# Fitting a minibinder to an acylphosphatase, one swap at a time

An exposed aromatic ring surrounded by charges poses an awkward chemical problem. A binder has to cover a greasy surface while accommodating arginines, aspartates and backbone groups that are otherwise content in water. That is the situation at this site on an acylphosphatase from Actinomycetes.

The target sequence is: MIRRRVVVSGRVQGVFFRDTCRREAHAAGVTGWVRNLADGTVEAAFEGSPDAVDRMVKWTRKGPPDAVVYDTTVTDEPPEGADTFTVLPTPR

The starting design, an 85-residue minibinder, is: MSLKKALKKLKEKLSKLKKFEKLKEKIFKILDKMEDLLSPETMEKIVEKALEHAKNFDEDDLKEIYMYFKMQVEKRKEELEKERQ

Co-folded model of the target and the binder:
Amino acid sequence: MIRRRVVVSGRVQGVFFRDTCRREAHAAGVTGWVRNLADGTVEAAFEGSPDAVDRMVKWTRKGPPDAVVYDTTVTDEPPEGADTFTVLPTPR
Amino acid sequence: MSLKKALKKLKEKLSKLKKFEKLKEKIFKILDKMEDLLSPETMEKIVEKALEHAKNFDEDDLKEIYMYFKMQVEKRKEELEKERQ
């Protein structure tokens, strides 16, 4: 069980990144969350088996069909025991 | 046929919202531009995709719908510019 935090830059908002990410996480058995940030990036946390989390991180480097991903920054974090995958609101 | 149904569904969801008047106005305006620039078949697919992905119709969903529609209009305008050249 591992957890990774990602920040995705590019043309990544307005392309349904969050909902597509949620669908991909559900299919992969990954828990955590995804949200838009005010600076135009998408941020997510993925928790699950190393193999499943790695697939999610690799997916974010491409994103949904209409996305243009410039970069995905990855940080390792301690697992938090998340049991769902949630789309979160943009922080204020 | 399918465009009329998709537009009706989208407009009904927007009309039920008591908030976000500026965003709703932007969405209605961009829909008018889409009708001017896109075929009914293309516009139907675009509207259906927005309805598929926008679950809650909160502020973030409305912003995403608007940005998505705007991108489609901009893409079409670029195509028309190339046809002139």

The ring belongs to target F16, in a loop beside G14 and V15. A neighbouring helix carries R18, D19, R22 and R23, and another loop carries P65 and D66. The binder faces them with helices 3 and 4 and the loop between.

All structures and binding changes here come from computation, and none has been measured. Every swap is in the binder, and each mutant is compared with the best design so far.

## 1. What does K49→Y do?

Binder K49, in helix 3, lies against target F16 and forms a salt bridge with D66.

Result: The swap is predicted to boost binding greatly, and this mutant becomes the best design so far. Y49 gives up the salt bridge but touches both F16 and P65, suggesting that a broad ring suits this nonpolar patch.

Other shifts may contribute. Binder A50 meets target F16, H53 meets R23, and Y68 gains a hydrogen bond to D66. Meanwhile, binder E52 nestles less closely against R23, and D60 loses its hydrogen bonds to target T90.

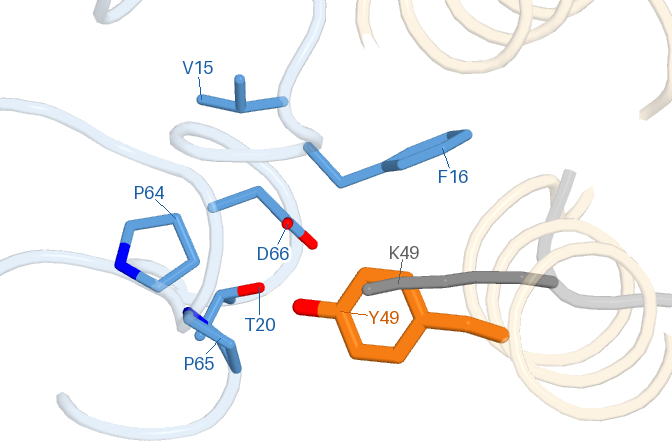
K49→Y near target F16, P65 and D66, with the old side chain gray, the new one orange and target residues blue. The close-ups each come from a single predicted structure, whose polar contacts are dashed; the text goes by what most predictions agree on, which may be fewer bonds.

## 2. How does E52→M fare?

Binder E52, in helix 3, forms a salt bridge and a backbone hydrogen bond with target R23.

Result: Predicted affinity is essentially unchanged, so E52 stays. Methionine keeps the backbone bond, and binder H53 gains contact with target D19. The lost salt bridge may be worth little, as is common near water.

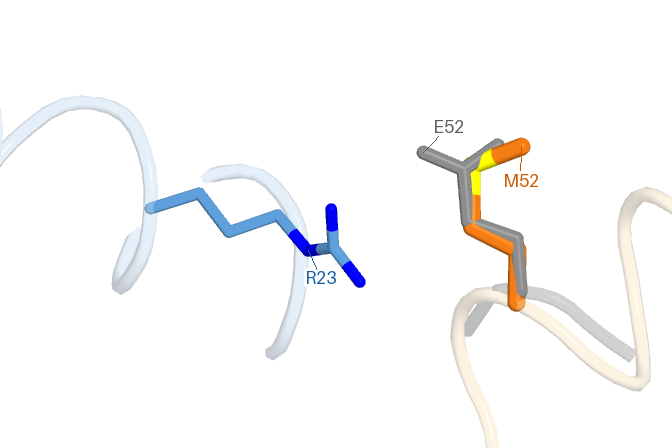
E52→M beside target R23.

## 3. What about M67→H?

In the best design so far, M67 of helix 4 only grazes target G14.

Result: Predicted affinity decreases sharply. Histidine grazes G14 too, so the contacts do not explain the drop.

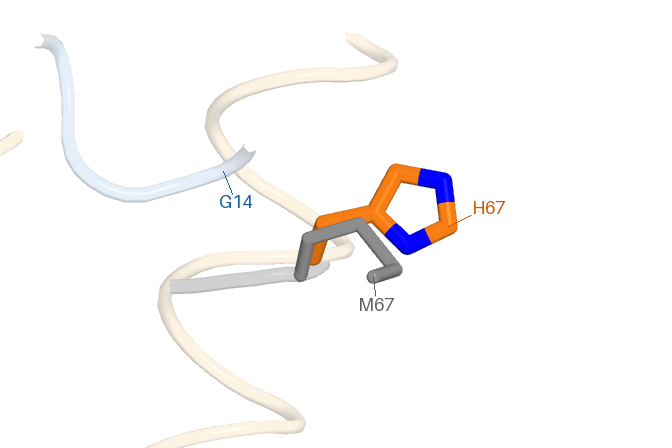
M67→H beside target G14.

## 4. What happens with Y68→E?

Binder Y68, in helix 4, rests against target F16 and D66 and hydrogen-bonds to D66.

Result: This is predicted to weaken binding severely, and the mutant has no reliable modelled placement. Glutamate removes the ring and could put a negative charge near D66, both plausible costs.

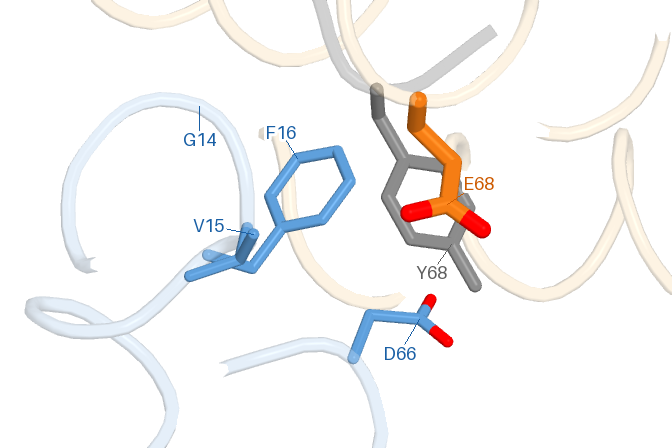
Y68→E with target G14, V15, F16 and D66.

## 5. What does M67→S change?

Serine is much smaller and more polar than binder M67, which brushes target G14.

Result: The swap is predicted to diminish binding greatly. The faint G14 contact persists, leaving the cause unclear.

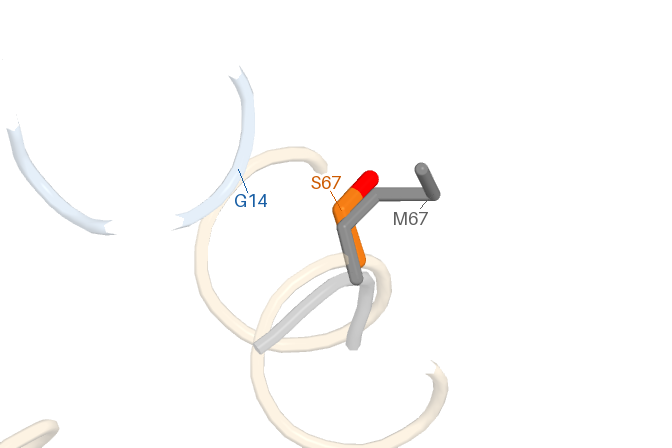
M67→S beside target G14.

## 6. How does Y49→L compare?

Binder Y49 spans target F16 and P65. Leucine is nonpolar, but shorter and branched.

Result: Predicted affinity decreases steeply. L49 touches F16 but not P65, and binder A50 and Q72 lose their contacts with target F16 and D66, respectively. New contacts from binder E52, H53 and E64 do not compensate. Tyrosine's reach or flat shape probably matters beyond simple greasiness.

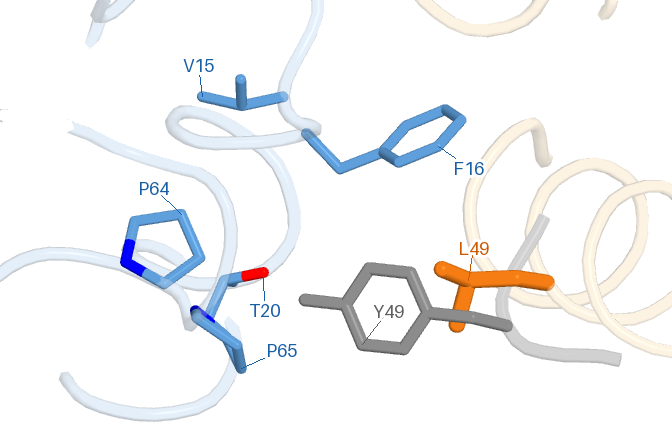
Y49→L with target F16, P64 and P65.

## 7. What follows from A50→G?

Binder A50, in helix 3, sets its methyl group against target F16.

Result: Glycine is predicted to weaken binding. It hardly reaches F16, so lost contact is a likely cause, and its flexibility may also loosen the helix.

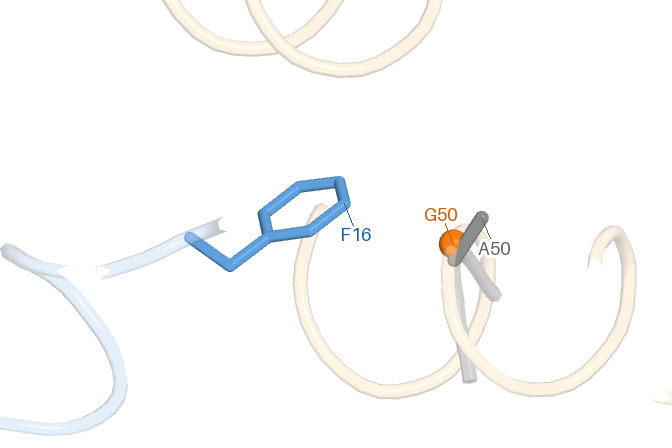
A50→G beside target F16.

## 8. What does M67→Y do?

This swap puts a large aromatic ring in place of binder M67, which skims target G14.

Result: Predicted affinity decreases, though less than with histidine or serine. Y67 still only skims G14, and binder K75 is no longer close to the like-charged target R11. Neither explains the loss. Methionine may help the binder hold its own shape.

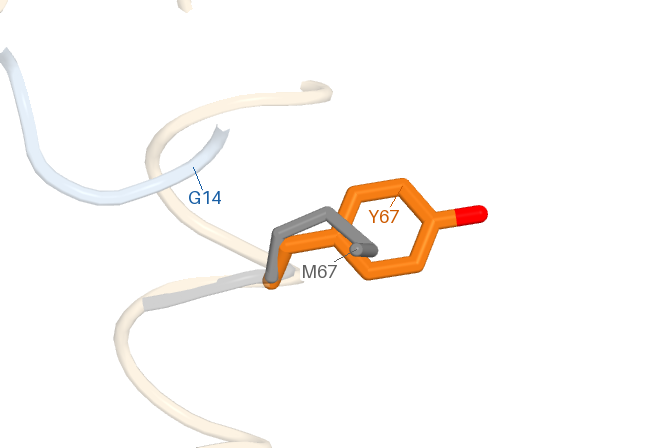
M67→Y beside target G14.

## 9. How does E64→Q fare?

Binder E64, in helix 4, lies against target G14 and F16, hydrogen-bonds to the F16 backbone and forms a salt bridge with R18. Glutamine is similar in shape but neutral.

Result: Binding is predicted to weaken drastically, with no dependable arrangement for the complex. The charge seems important, plausibly because a carboxylate suits both a backbone NH and an arginine.

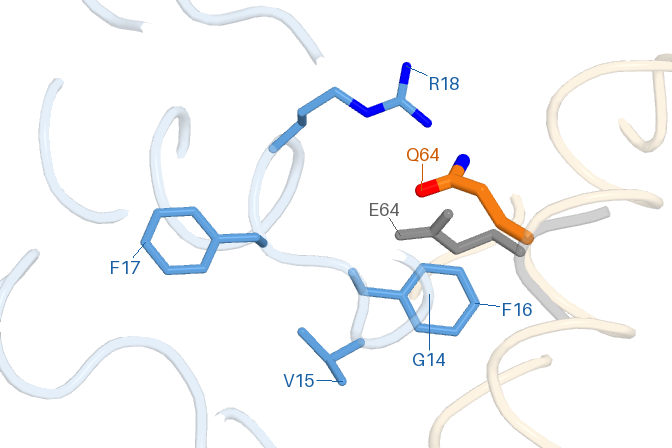
E64→Q with target G14, F16 and R18.

## 10. What happens with A54→F?

Binder A54, in the loop after helix 3, makes only glancing contact with target F16.

Result: Predicted affinity decreases greatly, and the mutant's position on the target becomes uncertain. There may be no room for another ring here.

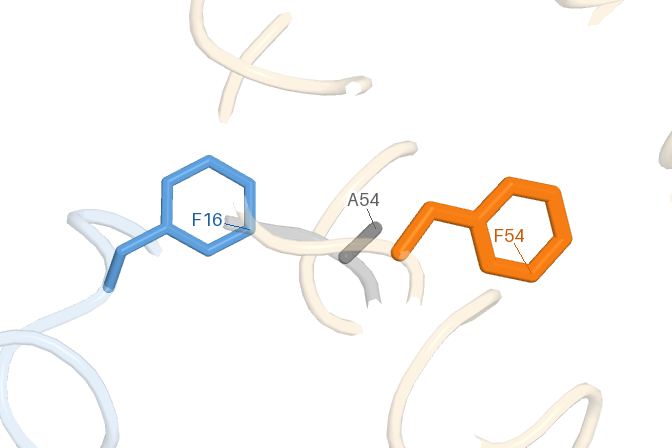
A54→F beside target F16.

## 11. What about Y68→M?

Binder Y68 offers target F16 a ring and D66 a hydrogen bond. Methionine offers a flexible, nonpolar chain.

Result: The swap is predicted to diminish binding sharply, and no trustworthy pose emerges. Since a neutral replacement also fares badly, charge repulsion is unlikely to be the whole story at this position.

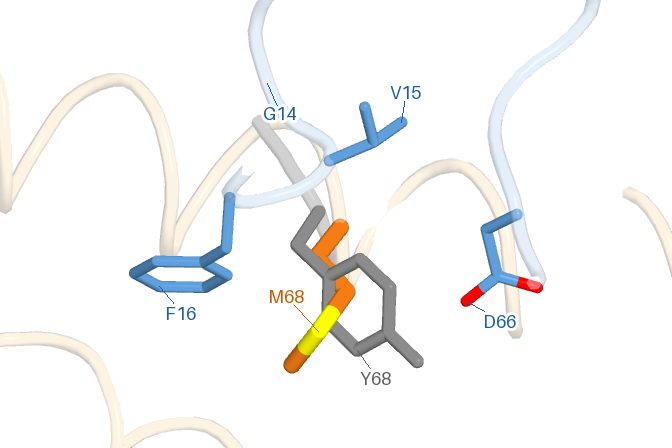
Y68→M with target G14, V15, F16 and D66.

## 12. What does E64→F change?

Phenylalanine replaces the binder carboxylate that engages target R18 and the F16 backbone.

Result: A large decrease in affinity is predicted, with the binder's placement left unresolved. A ring cannot supply the salt bridge or the hydrogen bond, and its bulk may add to the cost.

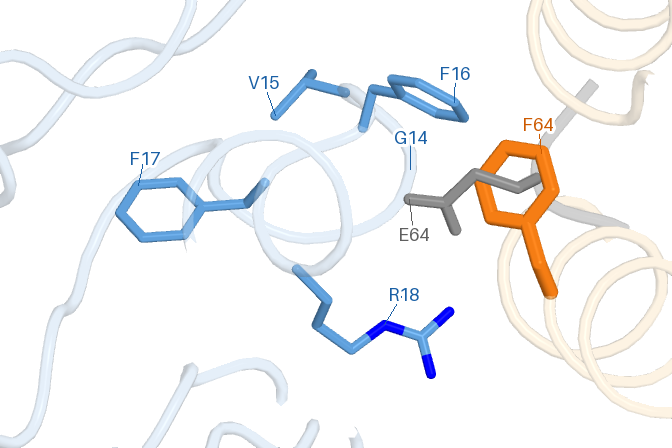
E64→F with target G14, F16 and R18.

## 13. How does K55→R compare?

Binder K55, in the loop between helices 3 and 4, sits near target R22 and R23, which share its positive charge.

Result: Arginine is predicted to strengthen binding greatly, and this mutant, which retains Y49, becomes the best design so far. The like charges remain close, but R55 now lies against R22, and binder H53 gains contact with target D19. Arginine's flat, charge-spreading tip can stack against another arginine, which may explain the gain.

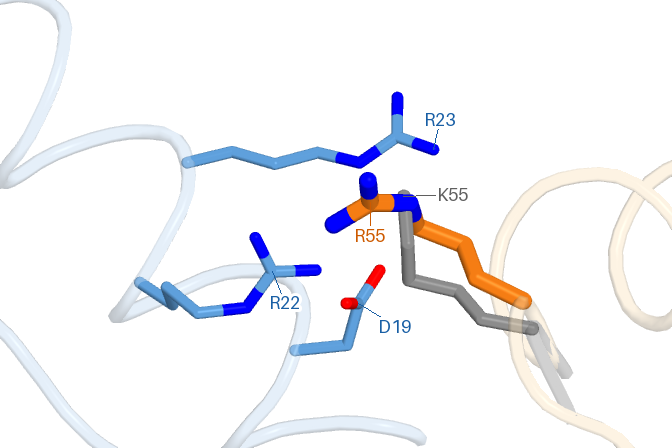
K55→R with target D19, R22 and R23.

## 14. What follows from Y68→F?

This swap removes only the hydroxyl from binder Y68, which touches target F16 and hydrogen-bonds to D66.

Result: Predicted affinity decreases. F68 still touches F16 and D66, but the hydrogen bond is gone. Given the larger losses with glutamate and methionine, the ring appears to seat the binder while the hydroxyl adds grip.

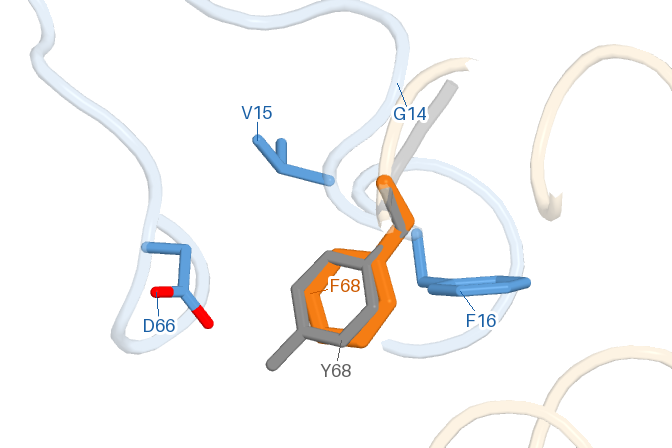
Y68→F with target G14, V15, F16 and D66.

## 15. What does Q72→N do?

Binder Q72, in helix 4, hydrogen-bonds to target D66. Asparagine carries the same amide on a chain one carbon shorter.

Result: Shortening it is predicted to weaken binding greatly. N72 makes no lasting contact with the target, probably because its amide falls short of D66.

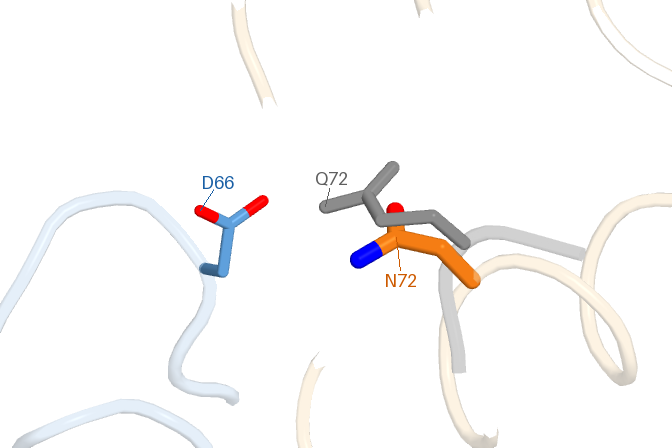
Q72→N beside target D66.

## 16. What happens with K63→E?

Binder K63, in helix 4, has no persistent contact with the target. Glutamate reverses its charge.

Result: The reversal is predicted to diminish binding. E63 also stays clear of the target, so direct contacts offer no explanation.

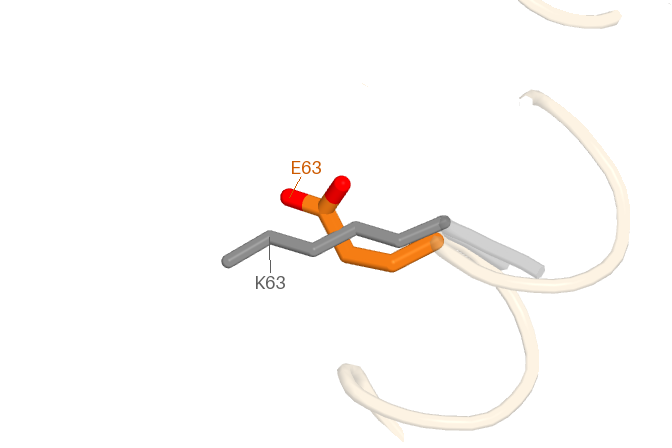
K63→E, with no target residue close enough to draw.

## 17. How does L80→I fare?

Binder L80 sits far along helix 4, without a regular partner on the target.

Result: Predicted affinity holds about level, and L80 stays. Isoleucine finds no partner either, so a similar side chain here presumably changes little.

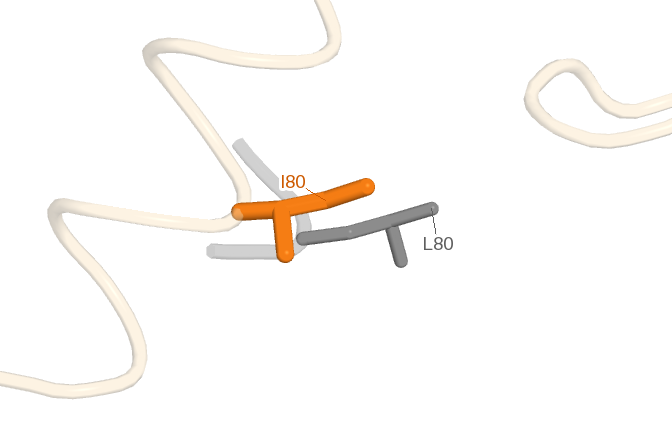
L80→I, with no target residue close enough to draw.

## 18. What about E64→L?

Leucine puts a branched hydrocarbon where binder E64 meets target G14, F16 and R18.

Result: Predicted affinity decreases sharply, and the complex cannot be modelled with confidence. Glutamine, phenylalanine and leucine all lack the negative charge, which points to the carboxylate as the feature that matters.

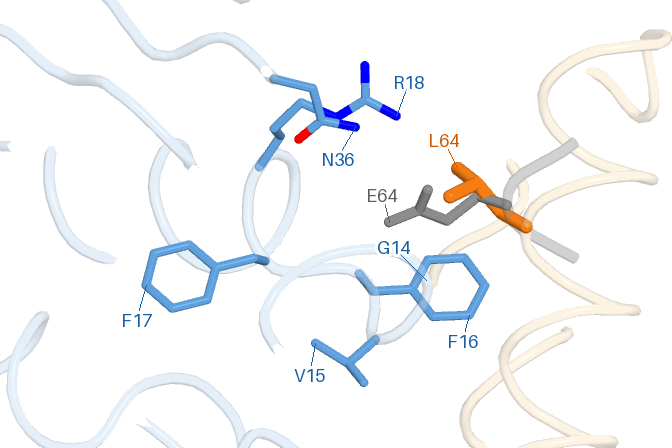
E64→L with target G14, F16 and R18.

## The best design

The best design overall carries K49→Y and K55→R. It is predicted to bind far more strongly than the starting design, and its interface is modelled with confidence.

Its sequence is: MSLKKALKKLKEKLSKLKKFEKLKEKIFKILDKMEDLLSPETMEKIVEYALEHARNFDEDDLKEIYMYFKMQVEKRKEELEKERQ

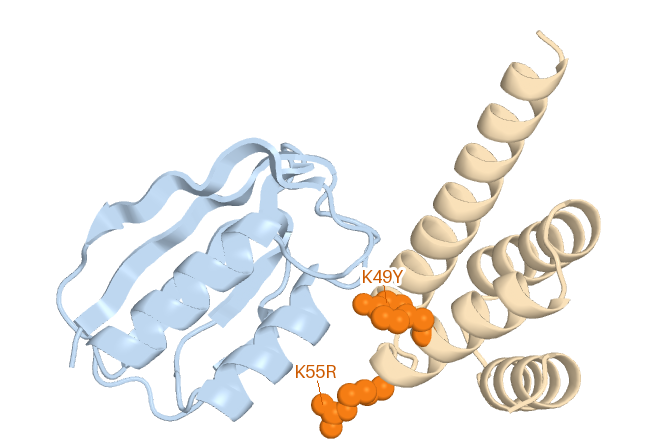
The final complex, with the target pale blue, the binder pale orange and the changed side chains as orange spheres.

## What this target wants

The predictions favor surrounding target F16 with well-fitted side chains: tyrosines at binder positions 49 and 68, and small alanines at 50 and 54. Y49 keeps its F16 contact in the final model, though the one with P65 drops away.

Around that ring, they favor precise polar partners. Binder E64 supplies a carboxylate for target R18 and the F16 backbone, while the Y68 hydroxyl and the full length of Q72 serve target D66. Arginine is preferred to lysine at binder position 55, beside target R22. Binder H53, D60, M71 and K75 also contact the target, but their value is untested.

The predictions argue against neutralizing E64, removing the ring at 49 or 68, shortening Q72, and putting glycine at 50 or a bulky ring at 54. Positions 52 and 80 tolerate the swaps tried. M67 and K63 are best kept despite having little or no contact with the target, so a residue that looks idle is not necessarily free to change.